Side-chain preferences of a nanobody against a Methanoculleus HIT protein

A lone tyrosine sits in a loop at the target site, which otherwise takes in an N-terminal stretch, part of a β-sheet and a helix face that mixes leucines with charged residues. The target is a histidine triad (HIT) protein from Methanoculleus, and the binder is a 122-residue nanobody. Every structure and binding effect described here is predicted by computation, not measured.

Target sequence: MFGSPHLMFGARLRTNRPGHLLIIPYRHVADFFDATDAELAALLALVREAKTLLDDRFHPDGYNIGVNVRKAAGQTVMHLHLHVIPRYAGDVKDPRGGVRGAVPEKRVY

Starting nanobody: QVQLQESGGGLVQAGGSLRLSCAASGTNFIIYRAGWYRQAPGKERELVAGILRLGGTKYADSVKGRFTISRDNAKNTVYLQMNSLKPEDTAVYYCAVETLDSVTLANVYDYWGQGTQVTVSS

The two are predicted to dock like this:
């Protein structure tokens, strides 16, 4: 159990399923824009760590990296989650939507 | 399951040096981050130093310039070189590691060592 000292790191890795990594601040902060500079730095450092872990095990062809901020963008847990999602050639028919699939009639596939 | 074995603590005079080691053993794990923590009597446990798999480090202000954290990924071992020791550094030092299953990259787990005493006499 980490007490107050773990706050110096700002964030940690999580995973719900193989190959889908999440980076989550220790502090209960819902909105990405409320994260501190230290927390943002920890998030980005762990994105690099996550990429290396995924490369070594799954050899992805690309990645989607992002956050859902508030309900309108699909945030369902009000604790900031930065997603690192490996992508593979052919895993969807047309990947060009990426994170901009927020307008469904423009989303291909 | 991961087990941690700490070593290198003891009694040392102020100004002296110690090197702590923390060897992790087990199957199918990757340490993505590790750290050394300490707890002095009557005080809360505090982070001393942390290190990422890619080598990024972080130090408590009180130890910057005196302590160096390092890791040997092939041996799953984390080190803390402690130089210019002061009586204020007296504490139980704990190794902690944050791991992923090396096959699935699932099931993030934290493990703590049992602690090793460091006593710095004036």
């Amino acid at each position: 159990m980490f007490g107050s000292p773990h706050l110096m790191f700002g964030a940690r890795l999580r995973t719900n399923r193989p190959g889908h990594l999440l980076i989550i601040p220790y502090r209960h902060v819902a909105d990405f824009f409320d994260a501190t500079d230290a927390e943002l730095a920890a998030l980005l450092a762990l994105v690099r760590e996550a990429k290396t872990l995924l490369d070594d095990r799954f050899h992805p062809d690309g990645y989607n990296i992002g956050v859902n901020v508030r309900k309108a963008a699909g945030q369902t847990v009000m604790h900031l989650h930065l997603h690192v999602i490996p992508r593979y050639a052919g895993d969807v028919k047309d990947p060009r939507g990426g994170v901009r699939g927020a307008v469904p009639e423009k989303r291909v596939y | 399951q991961v087990q941690l074995q700490e070593s290198g603590g003891g009694l040392v005079q102020a100004g002296g040096s110690l090197r702590l080691s923390c060897a992790a053993s087990g199957t199918n794990f990757i340490i993505y981050r590790a750290g050394w923590y300490r707890q002095a009597p009557g005080k809360e446990r505090e982070l001393v130093a942390g290190i990422l798999r890619l080598g990024g480090t972080k130090y408590a202000d009180s130890v910057k310039g005196r302590f160096t954290i390092s890791r040997d990924n092939a041996k799953n071992t984390v080190y803390l070189q402690m130089n210019s020791l002061k009586p204020e550094d007296t504490a139980v030092y704990y190794c902690a590691v944050e791991t992923l299953d090396s096959v699935t990259l699932a099931n993030v787990y934290d493990y703590w060592g049992q602690g090793t005493q460091v006593t710095v006499s004036s």

Numbering is sequential along each chain and follows no antibody scheme. In the starting model, CDR1 meets the target's strand around Ala11 and Leu13, CDR2 lies against its helix at Glu49, CDR3 reaches along that helix to Phe58, and framework residues cover its N-terminal stretch. Each round is compared with the parent, meaning the best design so far.

Round 1 tests V108I, and the prediction is that it leaves binding about unchanged. In CDR3, Val108 rests against target Arg14, and the slightly larger isoleucine also reaches target Leu13. Neither this nor new contacts elsewhere with target His6 and Leu7 yield a clear benefit, so the starting design remains the parent.

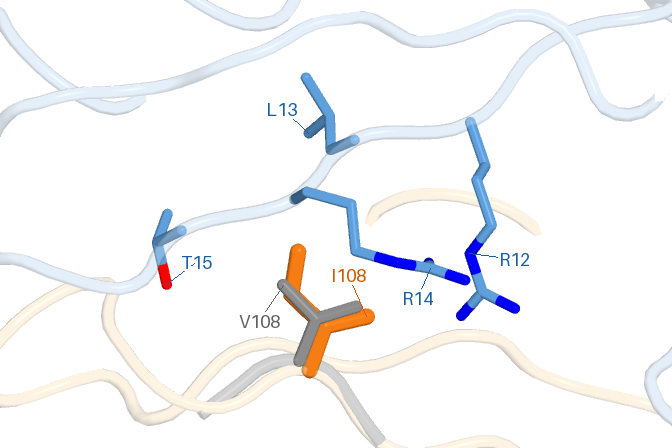
V108I is shown with the old side chain in gray, the new one in orange, and target Arg12, Leu13, Arg14 and Thr15 in blue. Only one of the repeated predictions is pictured each time, with dashes for its possible hydrogen bonds; a bond that most other predictions lack is treated as absent in the text.

In round 2, Y32D+R53K is set against the parent, and its computed binding is far inferior. Tyr32 of CDR1 lies against target Leu13 and Leu46 and hydrogen-bonds to the Leu13 backbone, while Arg53 of CDR2 bonds through its backbone to target Glu49. The variant cannot be placed reliably on the target and is dropped. A carboxylate among leucines is a plausible cause, although the two edits are not separated.

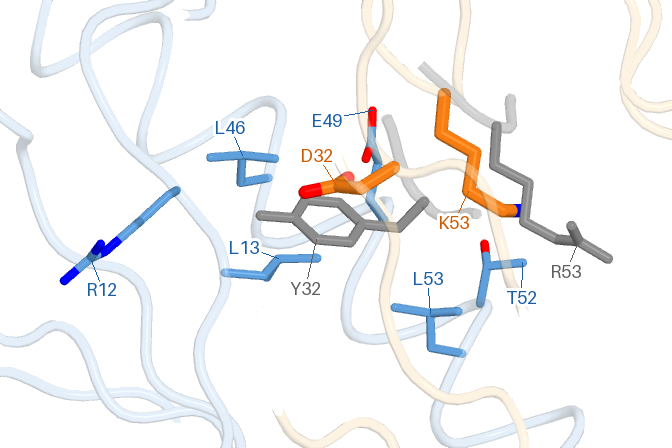
Y32D+R53K is shown with target Leu13, Leu46, Glu49 and Leu53.

Should Y32W be adopted in round 3, the target is expected to be held more weakly. Tryptophan keeps the packing with target Leu13 and Leu46 and extends it to Glu49 and Leu53, but loses the hydrogen bond to the Leu13 backbone. Extra surface apparently does not make up for the tyrosine hydroxyl, and the binder keeps Tyr32.

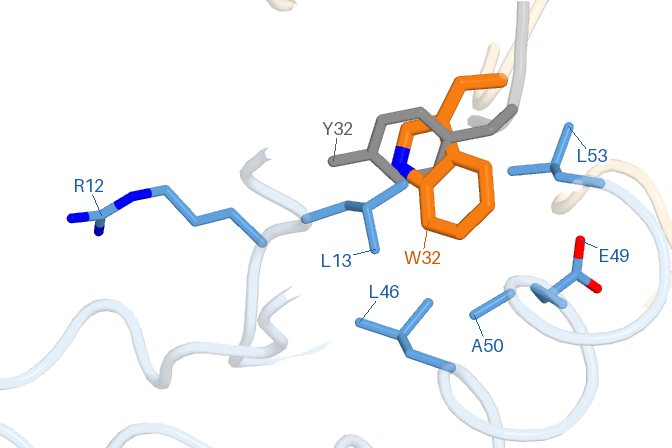
Y32W is shown among target Leu13, Leu46, Glu49 and Leu53.

In round 4, predicted binding strength for L52G+A96G seems lower than for the parent. Leu52 of CDR2 leans on target Glu49, whereas glycine only grazes it, and nearby binder Leu54 loses its backbone hydrogen bond to that glutamate. Position 96 in CDR3 has little target contact in either form. Both edits remove a side chain and loosen the backbone, so either could be responsible, and neither is kept.

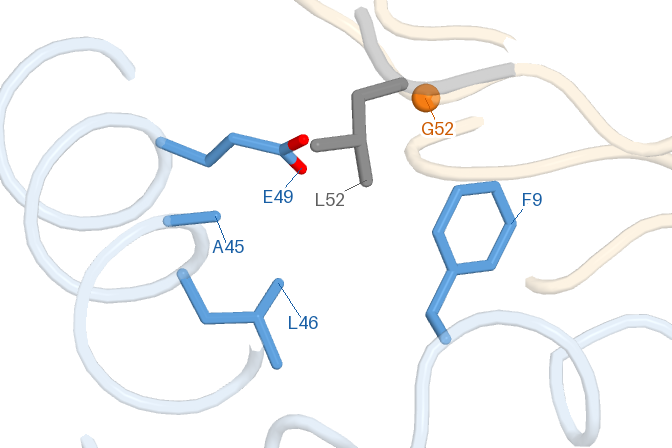
L52G is shown with target Phe9, Ala45, Leu46 and Glu49.

The modeled complex of round 5 suggests that R33Q+N107G greatly tightens binding relative to the parent. In CDR1, Gln33 retains the arginine's hydrogen bonds to target Tyr26 and the Ala11 backbone, while its packing shifts from target Phe9 to Leu7. In CDR3, Gly107 makes a backbone hydrogen bond to target Thr15, which asparagine only brushes. Binder Tyr37 gains a bond to the target His6 backbone and binder Glu98 settles against target Leu7 and Arg12, although binder Thr104 leaves target Pro18.

A shorter, neutral side chain may sit better near target Arg12, and glycine may let the loop approach the strand, but the credit cannot be divided. Both edits pass into the new parent.

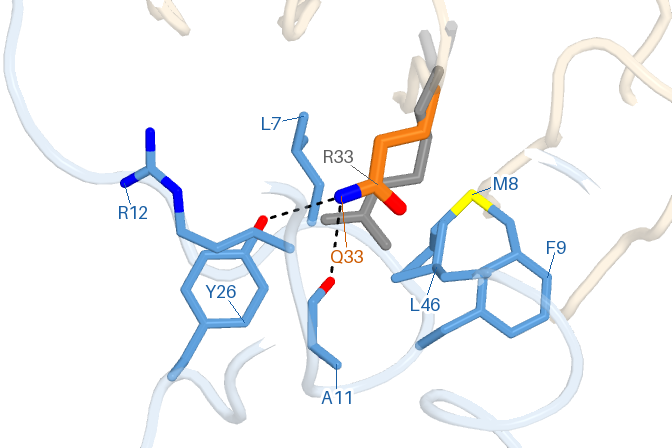
R33Q is shown with target Leu7, Phe9, Ala11, Arg12 and Tyr26.

Round 6 tests E98F, and the expectation is that it weakens binding. Glu98 of CDR3 hydrogen-bonds to target Tyr26 and lies against Leu7 and Arg12. Phenylalanine cannot make that bond and meets target Pro5 and Met8 instead. The newly gained bonds to target His6 and Thr15 also disappear, suggesting that the glutamate supports a wider polar network. The parent stands.

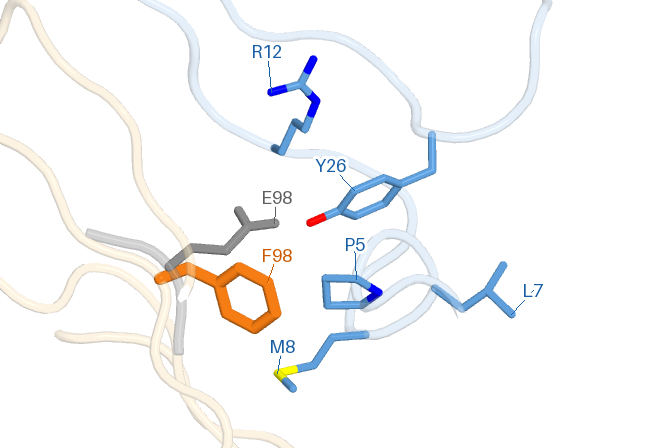
E98F is shown with target Pro5, Leu7, Met8, Arg12 and Tyr26.

When Y32F+D110W is compared with the parent in round 7, its predicted binding is inferior. Binder Phe32, like tryptophan before it, touches more of the helix but lacks the bond to the target Leu13 backbone. In CDR3, Trp110 trades the aspartate's salt bridge with target Arg12 for contact with target Met8. Each edit exchanges a polar interaction for nonpolar packing, so both may contribute, and both are set aside.

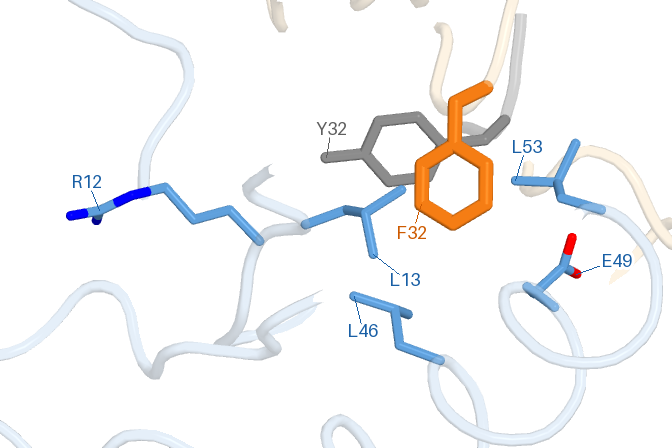
Y32F is shown with target Leu13, Leu46, Glu49 and Leu53.

If S102G is adopted in round 8, the target is predicted to be held more tightly. This CDR3 position only skims target Arg57 as either serine or glycine, and binder Glu98 loses its packing against target Arg12, so the contacts do not explain the gain. Glycine may ease a turn in the loop. The variant becomes the parent.

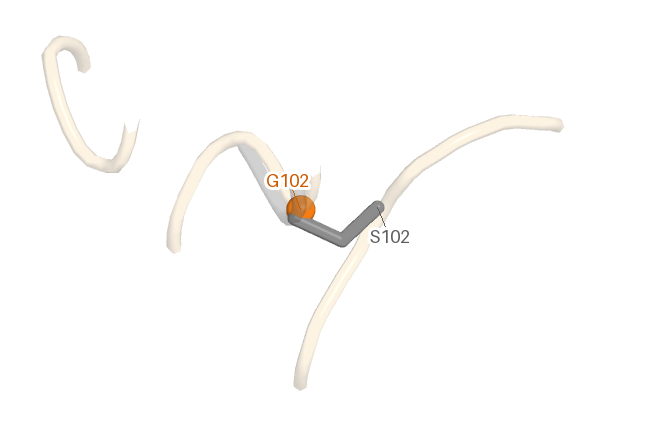
S102G is shown with no target residue close enough to be drawn.

In round 9, computed binding strength for Y59F+V108P appears lower than for the parent. Position 59 in CDR2 stays at the margin of target Met8. Binder Pro108 adds target Arg12 to the valine's contacts, and binder Gly107 pairs backbone to backbone with target Thr15. However, binder Leu100 comes away from target Leu53, as does binder Ala106 from target Pro18. Proline may constrain CDR3 unfavorably, though it is not tested alone. Neither edit is retained.

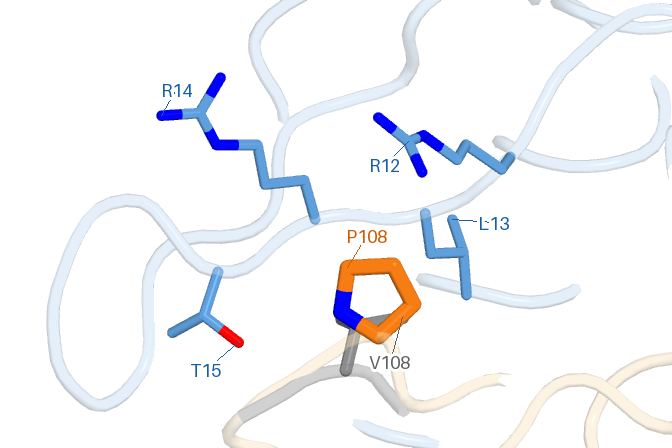
V108P is shown beside target Arg12, Leu13, Arg14 and Thr15.

The model for round 10 suggests that A34G+G56S makes little difference to binding. Position 34 in CDR1 hardly meets target Leu7 before or after the edit. In CDR2, Ser56 makes fuller contact with target Phe9 than glycine does, but the pair brings no net advantage and the parent is unchanged.

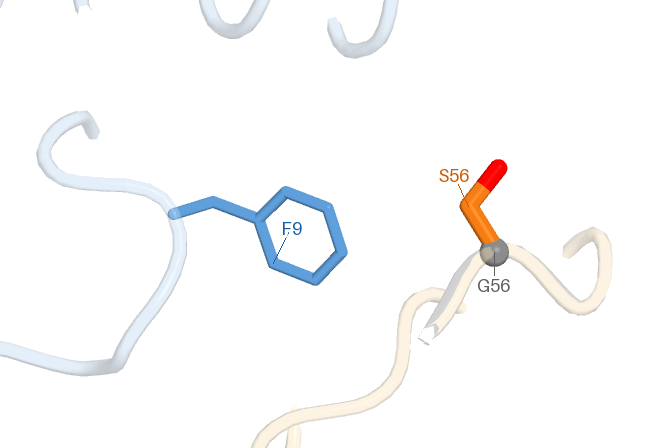
G56S is shown beside target Phe9.

Round 11 tests A106S, and the prediction is that it weakens binding. Alanine and serine both rest on target Pro18 from CDR3, while binder Asp110 loses its packing against target Ser4. A hydroxyl may be less welcome than a plain methyl beside the proline ring, but the contacts offer little explanation. Alanine stays.

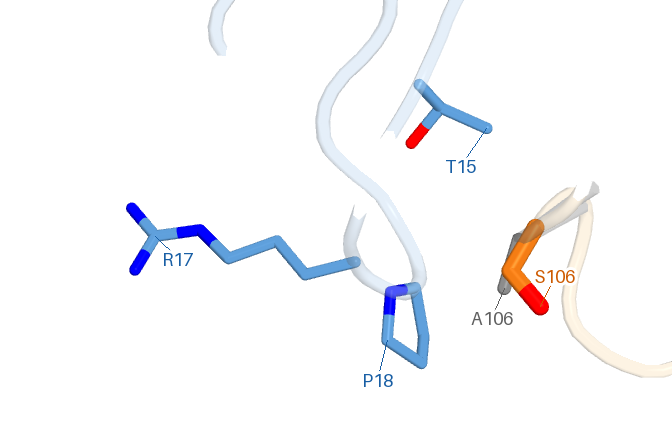
A106S is shown with target Thr15, Arg17 and Pro18.

In round 12, V103R+A106S is weighed against the parent, and its modeled binding is inferior. Position 103 in CDR3 bonds to target Arg57 through its backbone, and arginine preserves this while bringing like charges near each other. Binder Ser106 now only grazes target Pro18 and Thr15, and binder Leu100 loses target Leu53. Because A106S is unfavorable alone, the arginine's own effect is uncertain. The pair is dropped.

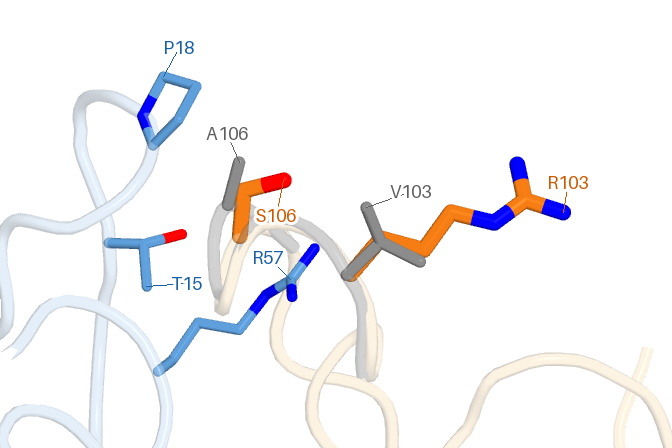
V103R+A106S is shown with target Thr15, Pro18 and Arg57.

Should I51Y be adopted in round 13, the target is expected to be held far more weakly. Ile51 of CDR2 has only glancing contact with target Phe9, and the variant yields no trustworthy bound arrangement, so contacts cannot account for the result. This position usually faces the nanobody core, where a tyrosine could distort CDR2. Isoleucine is kept.

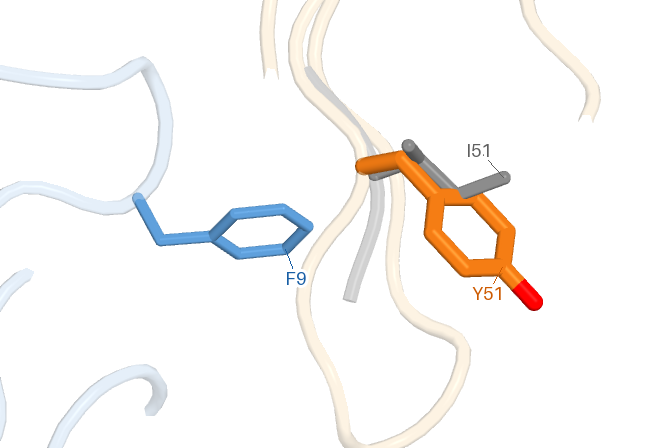
I51Y is shown laid onto the parent's pose, with target Phe9.

In round 14, predicted binding strength for V103F seems lower than for the parent. The backbone hydrogen bond from binder position 103 to target Arg57 is lost, and the new ring merely brushes Arg57 and Phe58. Binder Leu105 also loses its contact with that arginine. The ring may displace this part of CDR3, and new packing at target Pro5 and Leu7 evidently does not compensate. Valine remains.

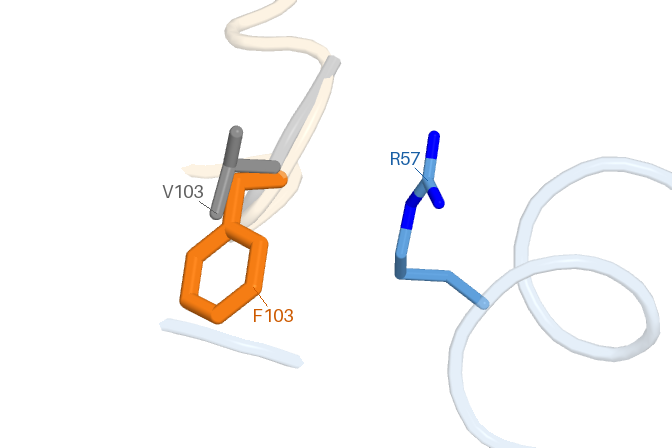
V103F is shown beside target Arg57.

The modeled complex of round 15 suggests that Y32G+G107K greatly loosens binding. Binder Gly32 has no lasting contact with the target, forfeiting both the tyrosine's packing and its hydrogen bond. Binder Lys107 is only marginally in touch with target Thr15, as is glycine in the current parent. CDR2 loses packing on the helix, although CDR3 gains polar contacts with target Arg12 and Gly19. Loss of the tyrosine is the likelier cause, given the other edits at that position, but it is not isolated here. The parent is retained.

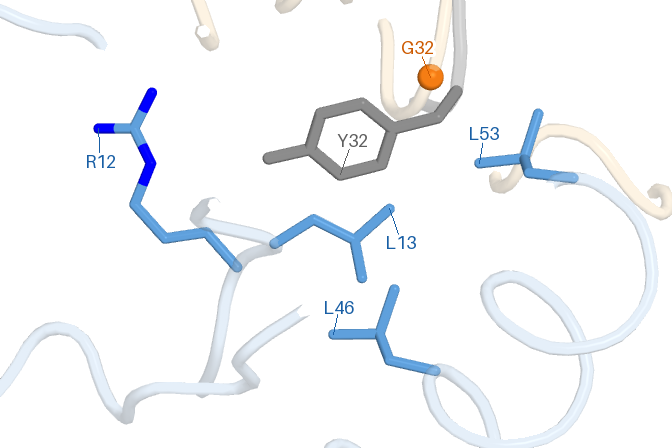
Y32G is shown with target Arg12, Leu13, Leu46 and Leu53.

Round 16 tests Q33W+L100T, and the expectation is that it weakens binding severely. Binder Trp33 lies against target Phe9 but makes neither of the glutamine's hydrogen bonds to target Ala11 and Tyr26. In CDR3, Leu100 spans target Leu13 and Leu53, whereas the shorter threonine scarcely reaches Leu53. Polar and hydrophobic contacts are lost together, so their shares are unknown, and neither edit goes forward.

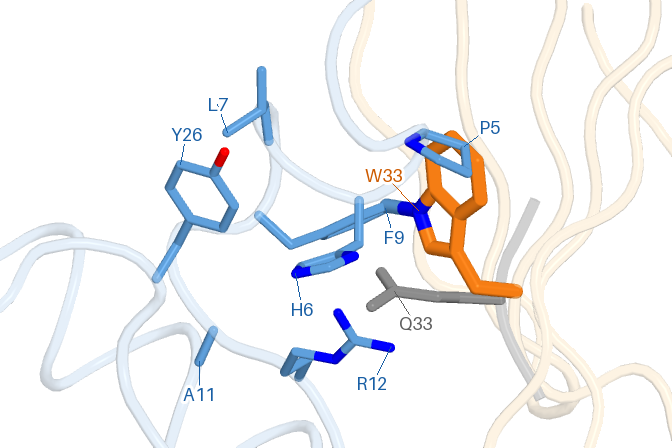
Q33W is shown with target Leu7, Phe9, Ala11 and Tyr26.

In round 17, T57V+L105G is set against the parent, and its computed binding is far inferior. Leu105 of CDR3 nestles among target Leu53, Leu54, Arg57 and Phe58, while glycine leaves that patch and only skims target Thr15 and Leu21. Position 57 in CDR2 remains on the fringe of target Phe9. Lost hydrophobic burial probably dominates, though a cost from T57V is not excluded. Both edits are discarded.

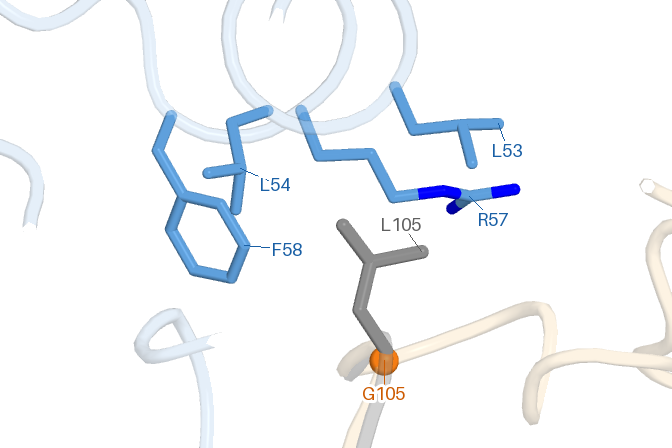
L105G is shown with target Leu53, Leu54, Arg57 and Phe58.

If L52M is adopted in round 18, the target is predicted to be held more weakly. Methionine keeps the leucine's contact with target Phe9 but shifts from Glu49 toward Ala45 and Leu46. Binder Arg53 gains polar contacts with target Glu49 and Thr52, while binder Gln33 moves from target Leu7 to Phe9. As with glycine at position 52, packing against target Glu49 is lost, which suggests that branched leucine fits this spot better. The parent is kept.

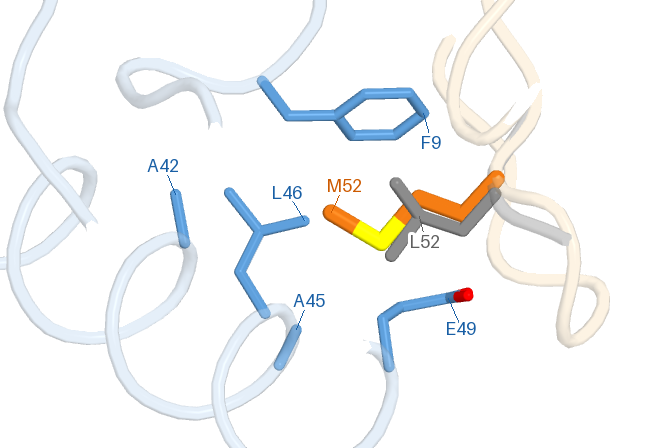
L52M is shown with target Phe9, Ala45, Leu46 and Glu49.

The best design overall is the parent established in round 8. It carries R33Q+S102G+N107G and is predicted to bind far better than the starting nanobody, with a confidently modeled interface.

Final nanobody: QVQLQESGGGLVQAGGSLRLSCAASGTNFIIYQAGWYRQAPGKERELVAGILRLGGTKYADSVKGRFTISRDNAKNTVYLQMNSLKPEDTAVYYCAVETLDGVTLAGVYDYWGQGTQVTVSS

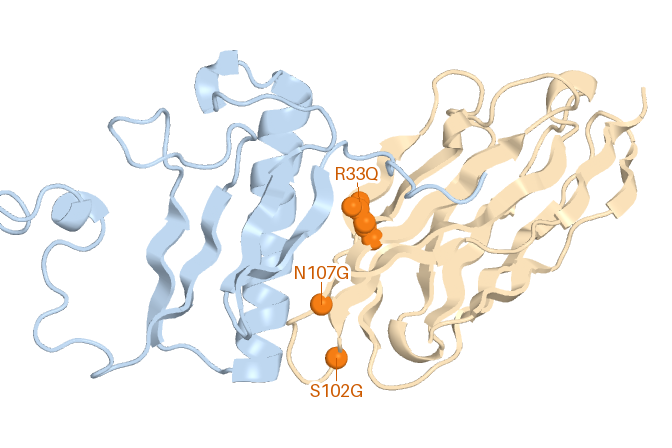
The whole final complex is shown with the target in pale blue, the binder in pale orange and the side chains that differ from the start as orange spheres.

The predictions favor a binder that meets the target's strand and nearby loops with well-placed polar groups. Binder position 32 is best served by tyrosine, which both packs against target leucines and bonds to the Leu13 backbone. Binder Gln33 and Glu98 supply hydrogen bonds to target Tyr26, with the glutamine also engaging the target Ala11 backbone, and binder Asp110 pairs with target Arg12. Single edits support the choices at 32 and 98, whereas the evidence at 33 and 110 comes from paired edits.

Along the target helix, the predictions favor aliphatic side chains: binder Leu52 and the untested Leu54 against target Glu49, binder Leu100 between target Leu13 and Leu53, and binder Leu105 in the patch from target Leu53 to Phe58. Elsewhere in CDR3 they favor glycine at 102, valine at 103, alanine at 106 and, together with Gln33, glycine at 107, while 108 accepts valine or isoleucine. They argue against trading hydrogen bonds for aromatic bulk, shortening the interface leucines, or placing large rings at binder positions 51 and 103.